Client: The target is a bacterial YncE family protein: MYAQSLFKIDIDAGTSELVMNTTLRPRHLNVTEDGKTLYMTVSSANTIYKIDTETDEIVDEVSPGLEPRSVTLSPDETALYVVNYNEATVSKIRTSDMTVIQKVNVDADPIGIDYDPVTNTVWVACYNGAIYVFDDQSTPL

The starting minibinder is: QIKKLYLILFDDDDDDDEEEEEEEEEAIEAFLAQLDSLSPSRREKILKAIGQIANNDGDSELSAIEFLKKHGRAFLAVEKQ

Folding the sequences together gives this model.
């Protein structure tokens, strides 16, 4: 099959299972600490899916911007931060209702994002080598 | 301890840009290093499960590692659930 796919493997059982065919390009994953909620960016669908890992069902979604790629969670898991590659922005998303609550401009071609829990800062890497750092405390709730 | 692994798989015929190709190569290399750090038993179970995906996809002639290099795009290990 030539479709874009998400699979899961149960390591103890040594088994694999197709979770879904996305038909569009899935790019990146992030998961809550308890393993029960999975977030998947589908860049060509301009969507982040919120997935219940016990049922493998999409339970919510958000349109964060154009061509979402790398995504990270805040330490308390109340917010997602995603780079929107095709519009040079970063979106902050409230995870309880999957709502974009902030969007900021960065440089062209943002490709990586990570949360530093020691400093409570969000770090964005752009393909040209620029690094943006945002203080999470400056973001309205 | 890792309980589940999520994989994003693409057909190798998809058009990729340079940024995607670099990202995919780094993800594959990082994942293979992670497998090498696991116990042999856990590594074997993961490779067996990937081999099952390869057989179902019609790539039964590929080893699990060759299948990952050809089709693997993103990998996420989950330690709980």

Consultant: All structures and outcomes here are computed, and none is measured.

Client: The first candidate has K4S and I50V. Binder Lys4 pairs with target Asp10 but sits near target Lys8, while helix residue Ile50 contacts target Ile9.

Consultant: It is predicted to bind more tightly and becomes the incumbent. Ser4 rests against target Lys8, Val50 only grazes Ile9, and binder Tyr6 gains hydrogen bonds to target Lys8 and Asp56. Relieving the repulsion between lysines may help, though neither mutation is isolated.

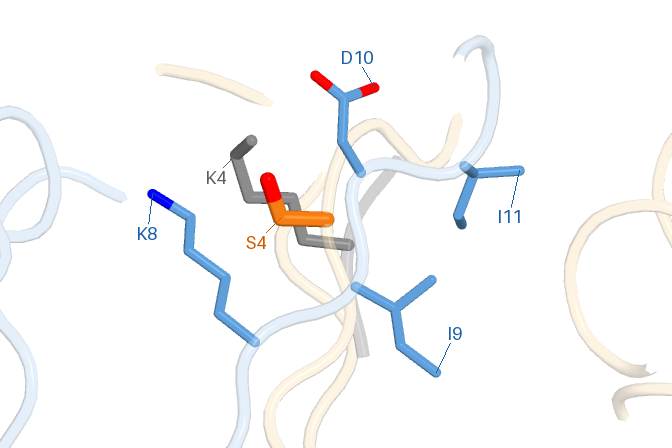
K4S near target Lys8 and Asp10, with the old side chain gray, the new one orange and target residues blue. Here and below, any dashes link polar atoms that lie close in one sampled model; the discussion ignores those that don't recur across predictions.

Client: What about D13L with L76W? Binder Asp13 brushes target Arg25, and Leu76, on the second strand, covers target Leu29, Asn30 and Val31.

Consultant: The pair is computed to be unfavorable. Leu13 remains peripheral, while Trp76 leaves that patch for target Ile11, perhaps because its ring is too bulky.

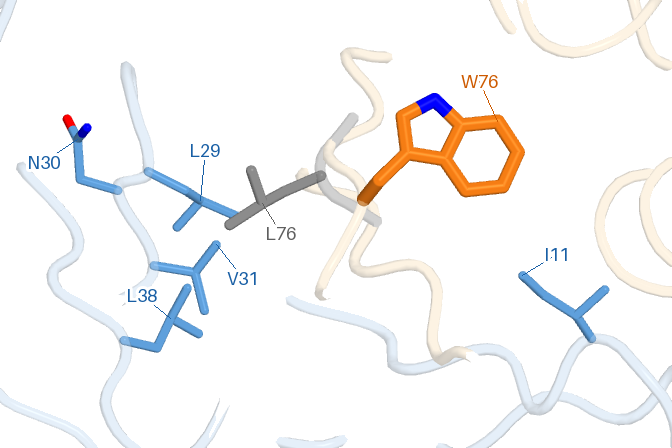
L76W with target Ile11, Leu29, Asn30 and Val31.

Client: And I8M with E19D? The binder's strand residue Ile8 meets target Pro26 and Leu29; its helix residue Glu19 meets target Ile111 and Tyr127.

Consultant: This candidate is predicted to bind far more weakly, with no reliable placement on the target. Flexible methionine or shorter aspartate could be responsible.

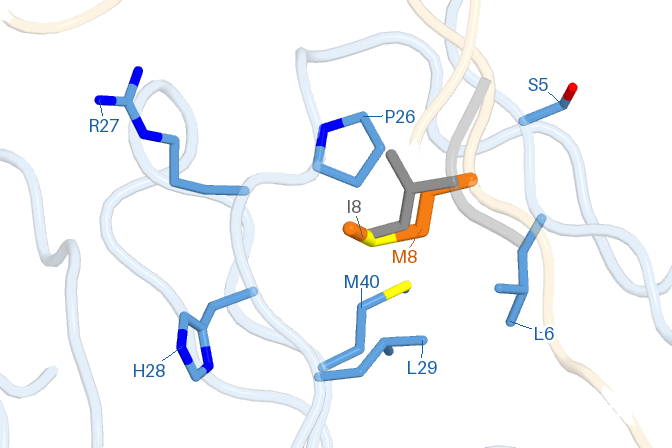
I8M with target Pro26, Arg27 and Leu29.

Client: Next is K80F. Binder Lys80, in the terminal loop, leans on target Asp34.

Consultant: Predicted binding is about the same, so the incumbent stays. Phe80 lies against target Gly35 instead, suggesting this position is tolerant.

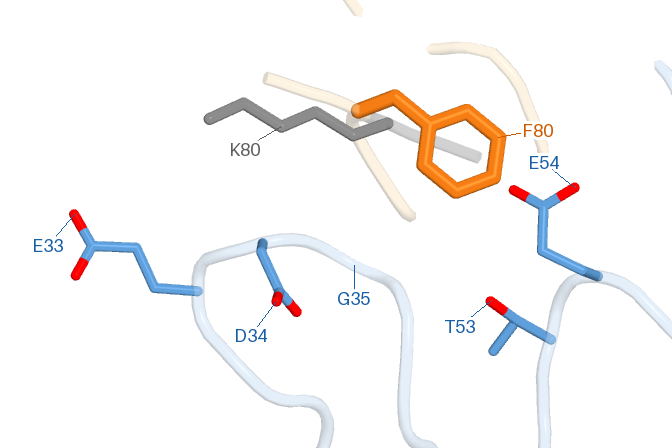
K80F with target Asp34 and Gly35.

Client: How does I53T fare? Ile53, in the binder's second helix, touches target Phe7 and Ser16.

Consultant: It is computed to be unfavorable. Thr53 still meets Phe7 and hydrogen-bonds to Ser16, but that apparently cannot replace isoleucine's nonpolar fit.

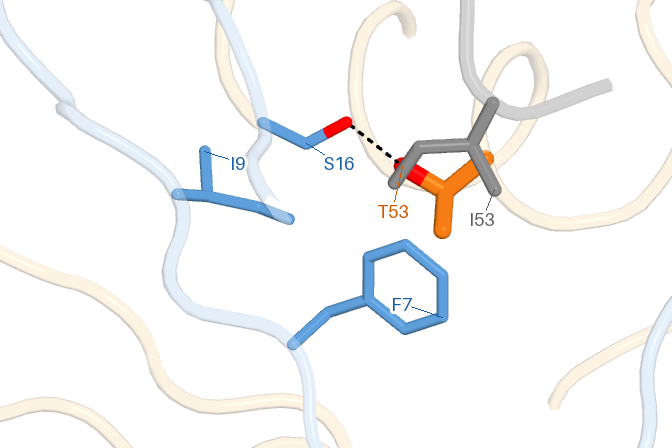
I53T with target Phe7, Ile9 and Ser16.

Client: Now L9I. Binder Leu9 pairs its backbone with target Ser5 and sets its side chain against target Phe7.

Consultant: Tighter binding is predicted, making this the incumbent. Ile9 keeps both interactions, and binder Ile8 gains contact with target Arg27. Beta-branched residues suit strands, so isoleucine may steady this one.

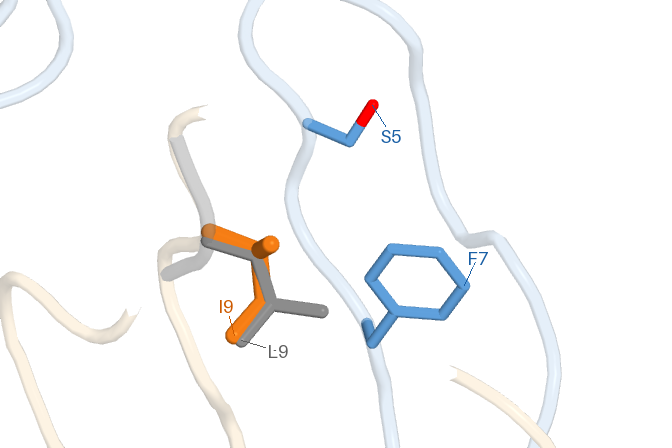
L9I with target Ser5 and Phe7.

Client: Consider Y6F, F10V and I46E. Binder Tyr6 nestles among target Leu6, Lys8, Leu38 and Thr53, hydrogen-bonding to Lys8 and Asp56. Binder Phe10 covers target Gln4, Arg25 and Pro26, and binder Ile46 meets target Ile11.

Consultant: Together they are computed to be strongly unfavorable, leaving no trustworthy model of the complex. Losing a hydroxyl, losing a ring or placing charge beside Ile11 could each hurt.

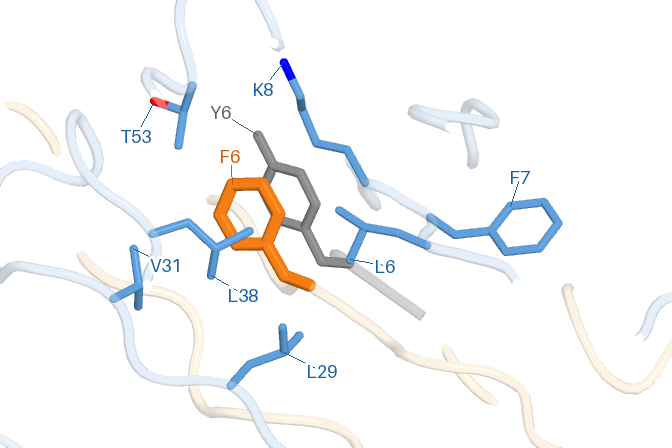
Y6F with target Leu6, Lys8, Leu38 and Thr53.

Client: What of I2L, D11A and D12N, all in binder loops? Ile2 touches target Ile11, Asp11 skims target Tyr2 and Ala3, and Asp12 has no lasting partner.

Consultant: The candidate is predicted to bind more tightly and takes over as incumbent. Leu2 keeps target Ile11, while Asn12 grazes target Ala3. Ala11 contacts target Met1 and Ala3 and forms a backbone hydrogen bond with the latter. That plausibly extends the strand pairing, but the credit cannot be divided.

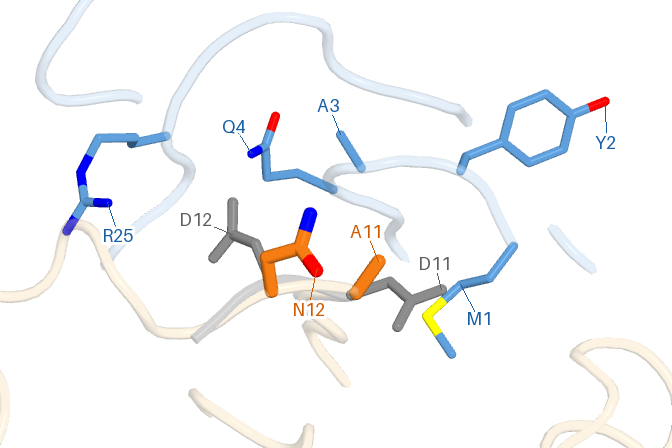
D11A and D12N with target Met1, Tyr2 and Ala3.

Client: Then Y6S with E20D? Binder Tyr6 holds its site by target Leu38 and Asp56, and Glu20, in the first helix, forms salt bridges with target Arg25, Arg27 and Arg69.

Consultant: Much weaker binding is predicted, and the binder's placement is uncertain. Serine lacks tyrosine's ring and reach, a likely cost, though the shorter acid is not tested separately.

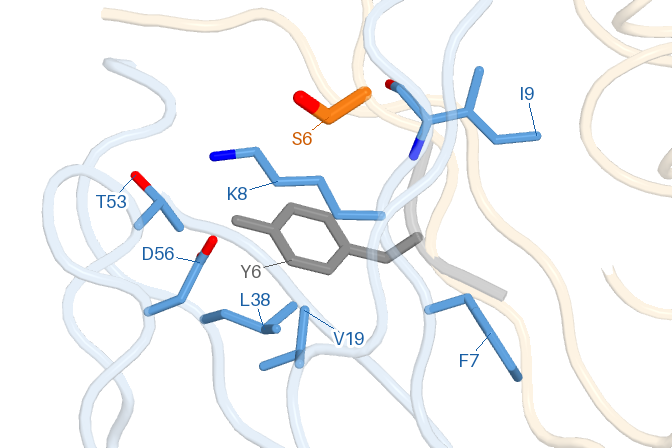
Y6S, overlaid on the earlier design's pose, with target Lys8, Leu38 and Asp56.

Client: And L2V with E20R? Binder Leu2 rests on target Ile11, and Glu20 faces those arginines.

Consultant: This combination is computed to be unfavorable. Val2 retains Ile11, but Arg20 finds no stable partner, and binder Asp16 loses its bridge to target Arg25. The arginine cluster probably repels the new positive charge.

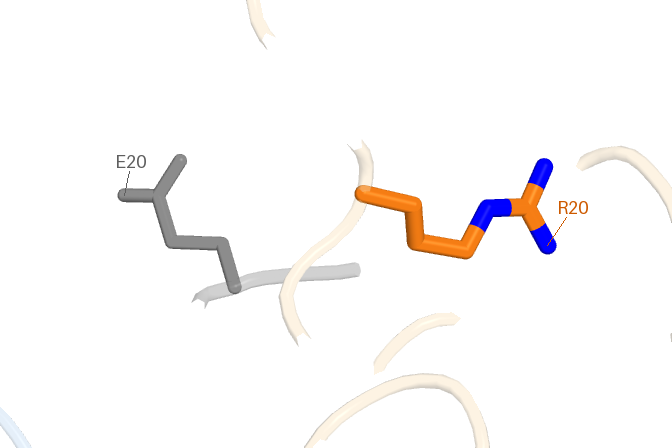
E20R, with the old binder overlaid on the new pose and no target residue near enough to draw.

Client: Next come D15E and H71S. Binder Asp15 brushes target Arg25 from a loop; His71, in the third helix, touches target Met1.

Consultant: The candidate is predicted to bind more weakly. Glu15 remains marginal, Ser71 loses Met1, and binder Ala11 loses side-chain contact with target Ala3. Poorer coverage of the target's N-terminus may be the cause.

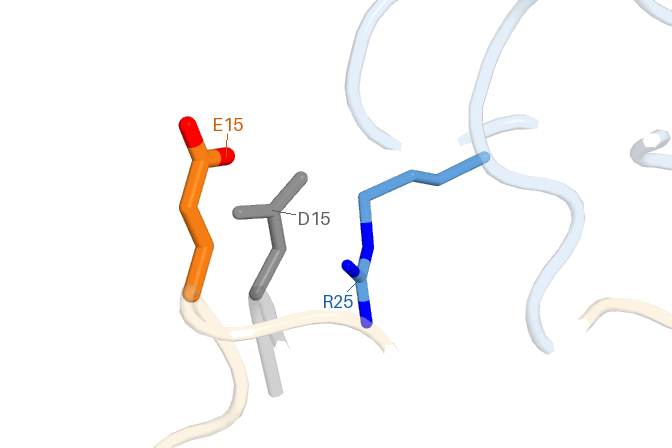
D15E with target Arg25.

Client: How about F10Q, D59L and L76P? Binder Phe10 spans target Gln4, Arg25 and Pro26, Asp59 has no regular target contact, and Leu76 covers target Leu29 through Val31.

Consultant: These are computed to be strongly unfavorable. Gln10 keeps only Gln4, Leu59 stays unengaged, and Pro76 scarcely reaches Leu29 and Val31. The lost ring and proline's disruption of strand hydrogen bonding are both suspects.

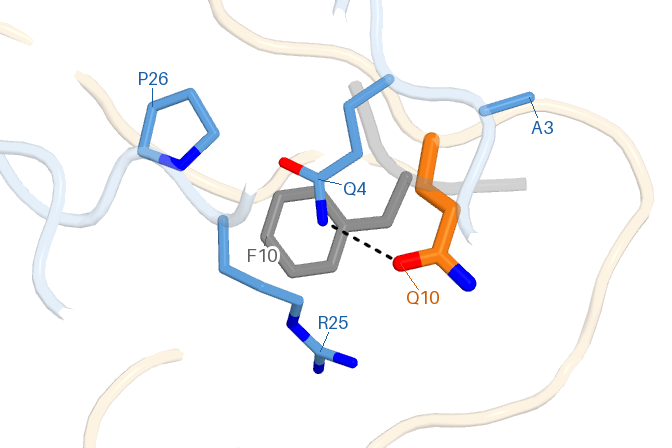
F10Q with target Gln4, Arg25 and Pro26.

Client: What does I53L do, given binder Ile53's contacts with target Phe7 and Ser16?

Consultant: Weaker binding is predicted. Leu53 touches the same residues, so its contacts offer no explanation. With threonine also unfavorable, isoleucine's particular shape may matter.

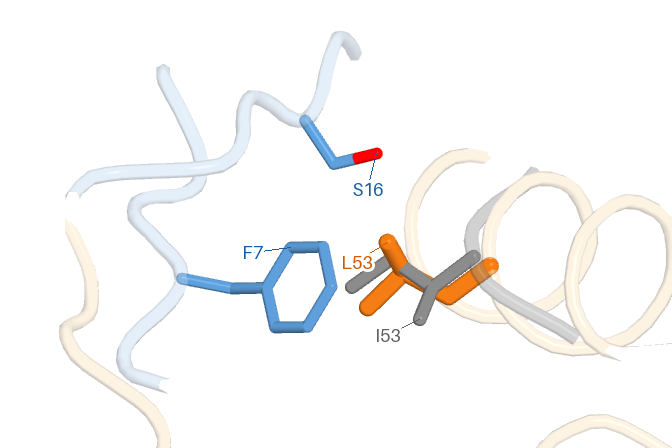
I53L with target Phe7 and Ser16.

Client: Now D57L and A74N. The binder's helix residue Asp57 skims target Met1, and its strand residue Ala74 skims target Arg27 and Leu29.

Consultant: The pair is computed to be favorable and becomes the incumbent. Leu57 settles against target Met1 and Phe7, nonpolar neighbors that should suit it better than an acid. Asn74 hydrogen-bonds to the backbone of target Arg27. Either or both may contribute.

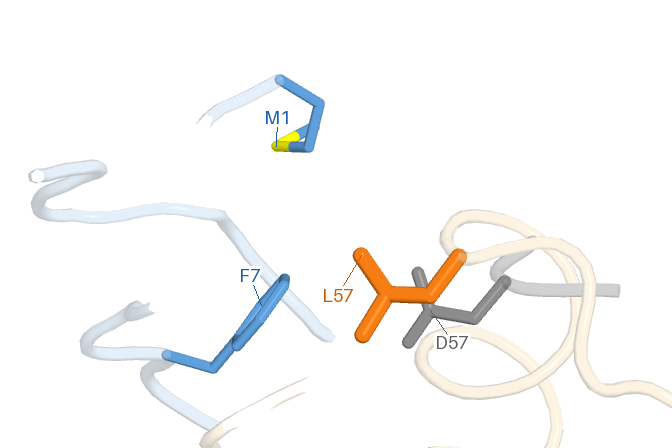
D57L with target Met1 and Phe7.

Client: And E20D, E24I and K80L? Binder Glu20 bridges the target's arginine cluster, Glu24 pairs with target Arg27, and Lys80 now pairs with target Asp12.

Consultant: Predicted binding is essentially unchanged, and the incumbent remains. Asp20 keeps target Arg27 and Arg69, while Ile24 and Leu80 disengage. Aspartate thus seems tolerable here, which points toward Y6S as the earlier problem.

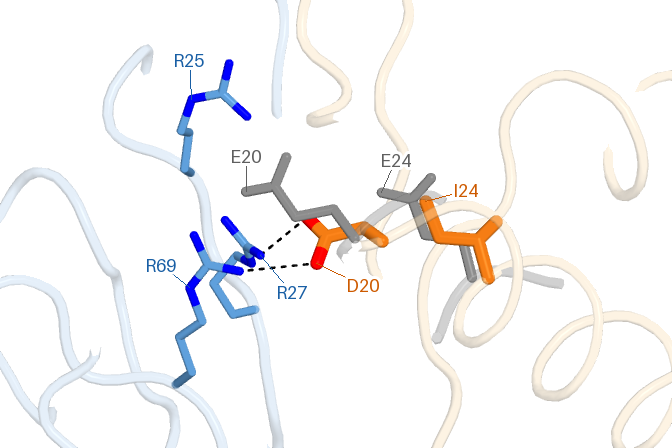
E20D and E24I with target Arg25, Arg27 and Arg69.

Client: What about K48E? Lys48, in the binder's second helix, only grazes target Gly14.

Consultant: It is predicted to bind more weakly. Glu48 is equally peripheral, but binder Lys45 loses its hold on target Asp12. Added negative charge near that acid might be why.

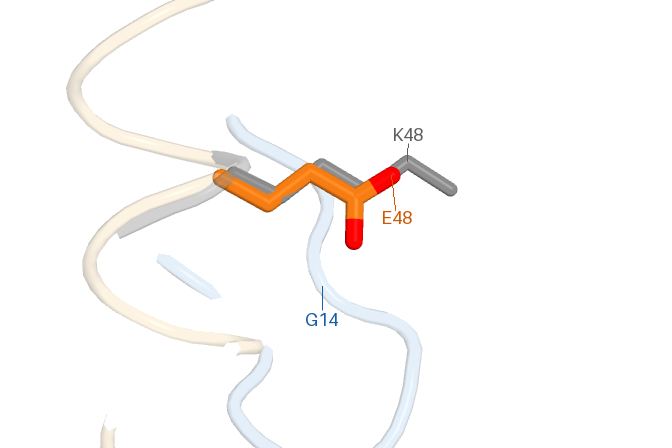
K48E with target Gly14.

Client: Which design is best overall?

Consultant: The incumbent, carrying I2L, K4S, L9I, D11A, D12N, I50V, D57L and A74N. It is predicted to bind far more tightly than the start, with a confidently modelled interface: QLKSLYLIIFANDDDDDEEEEEEEEEAIEAFLAQLDSLSPSRREKILKAVGQIANNLGDSELSAIEFLKKHGRNFLAVEKQ

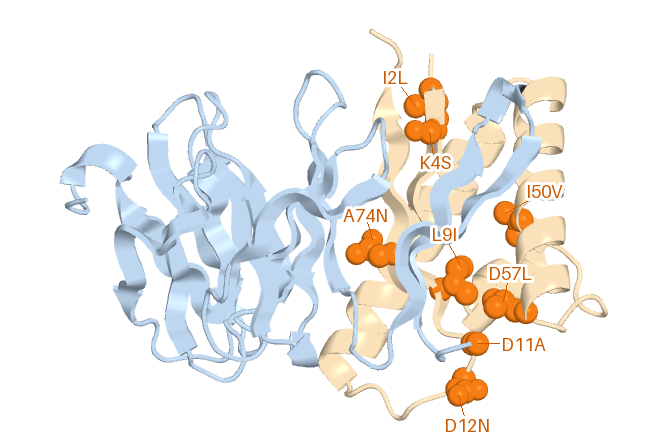
The final complex, target pale blue and binder pale orange, with side chains that differ from the start as orange spheres.

Client: So what does this target want?

Consultant: The predictions favor a binder strand whose residues 3, 5, 7, 9 and 11 pair backbones with target Ile11, Ile9, Phe7, Ser5 and Ala3. Along it, they favor tyrosine at 6, reaching target Leu38 and Asp56, isoleucine at 8 and 9, and phenylalanine at 10 over target Pro26. Small, uncharged residues appear to suit 4 and 11.

Binder Ile46, Ile53 and Leu57 supply nonpolar cover for target Ile11, Ile9 and Phe7. Binder Leu76 covers target Leu29 through Val31, with Asn74 bonding to the backbone nearby. An acid at binder position 20 suits the target's arginine cluster, while position 80 seems permissive.

The predictions argue against replacing Ile53 or putting an acid at 48. Less certainly, since these mutations came in groups, they discourage positive charge at 20, tryptophan or proline at 76, and replacing binder Tyr6 or Phe10.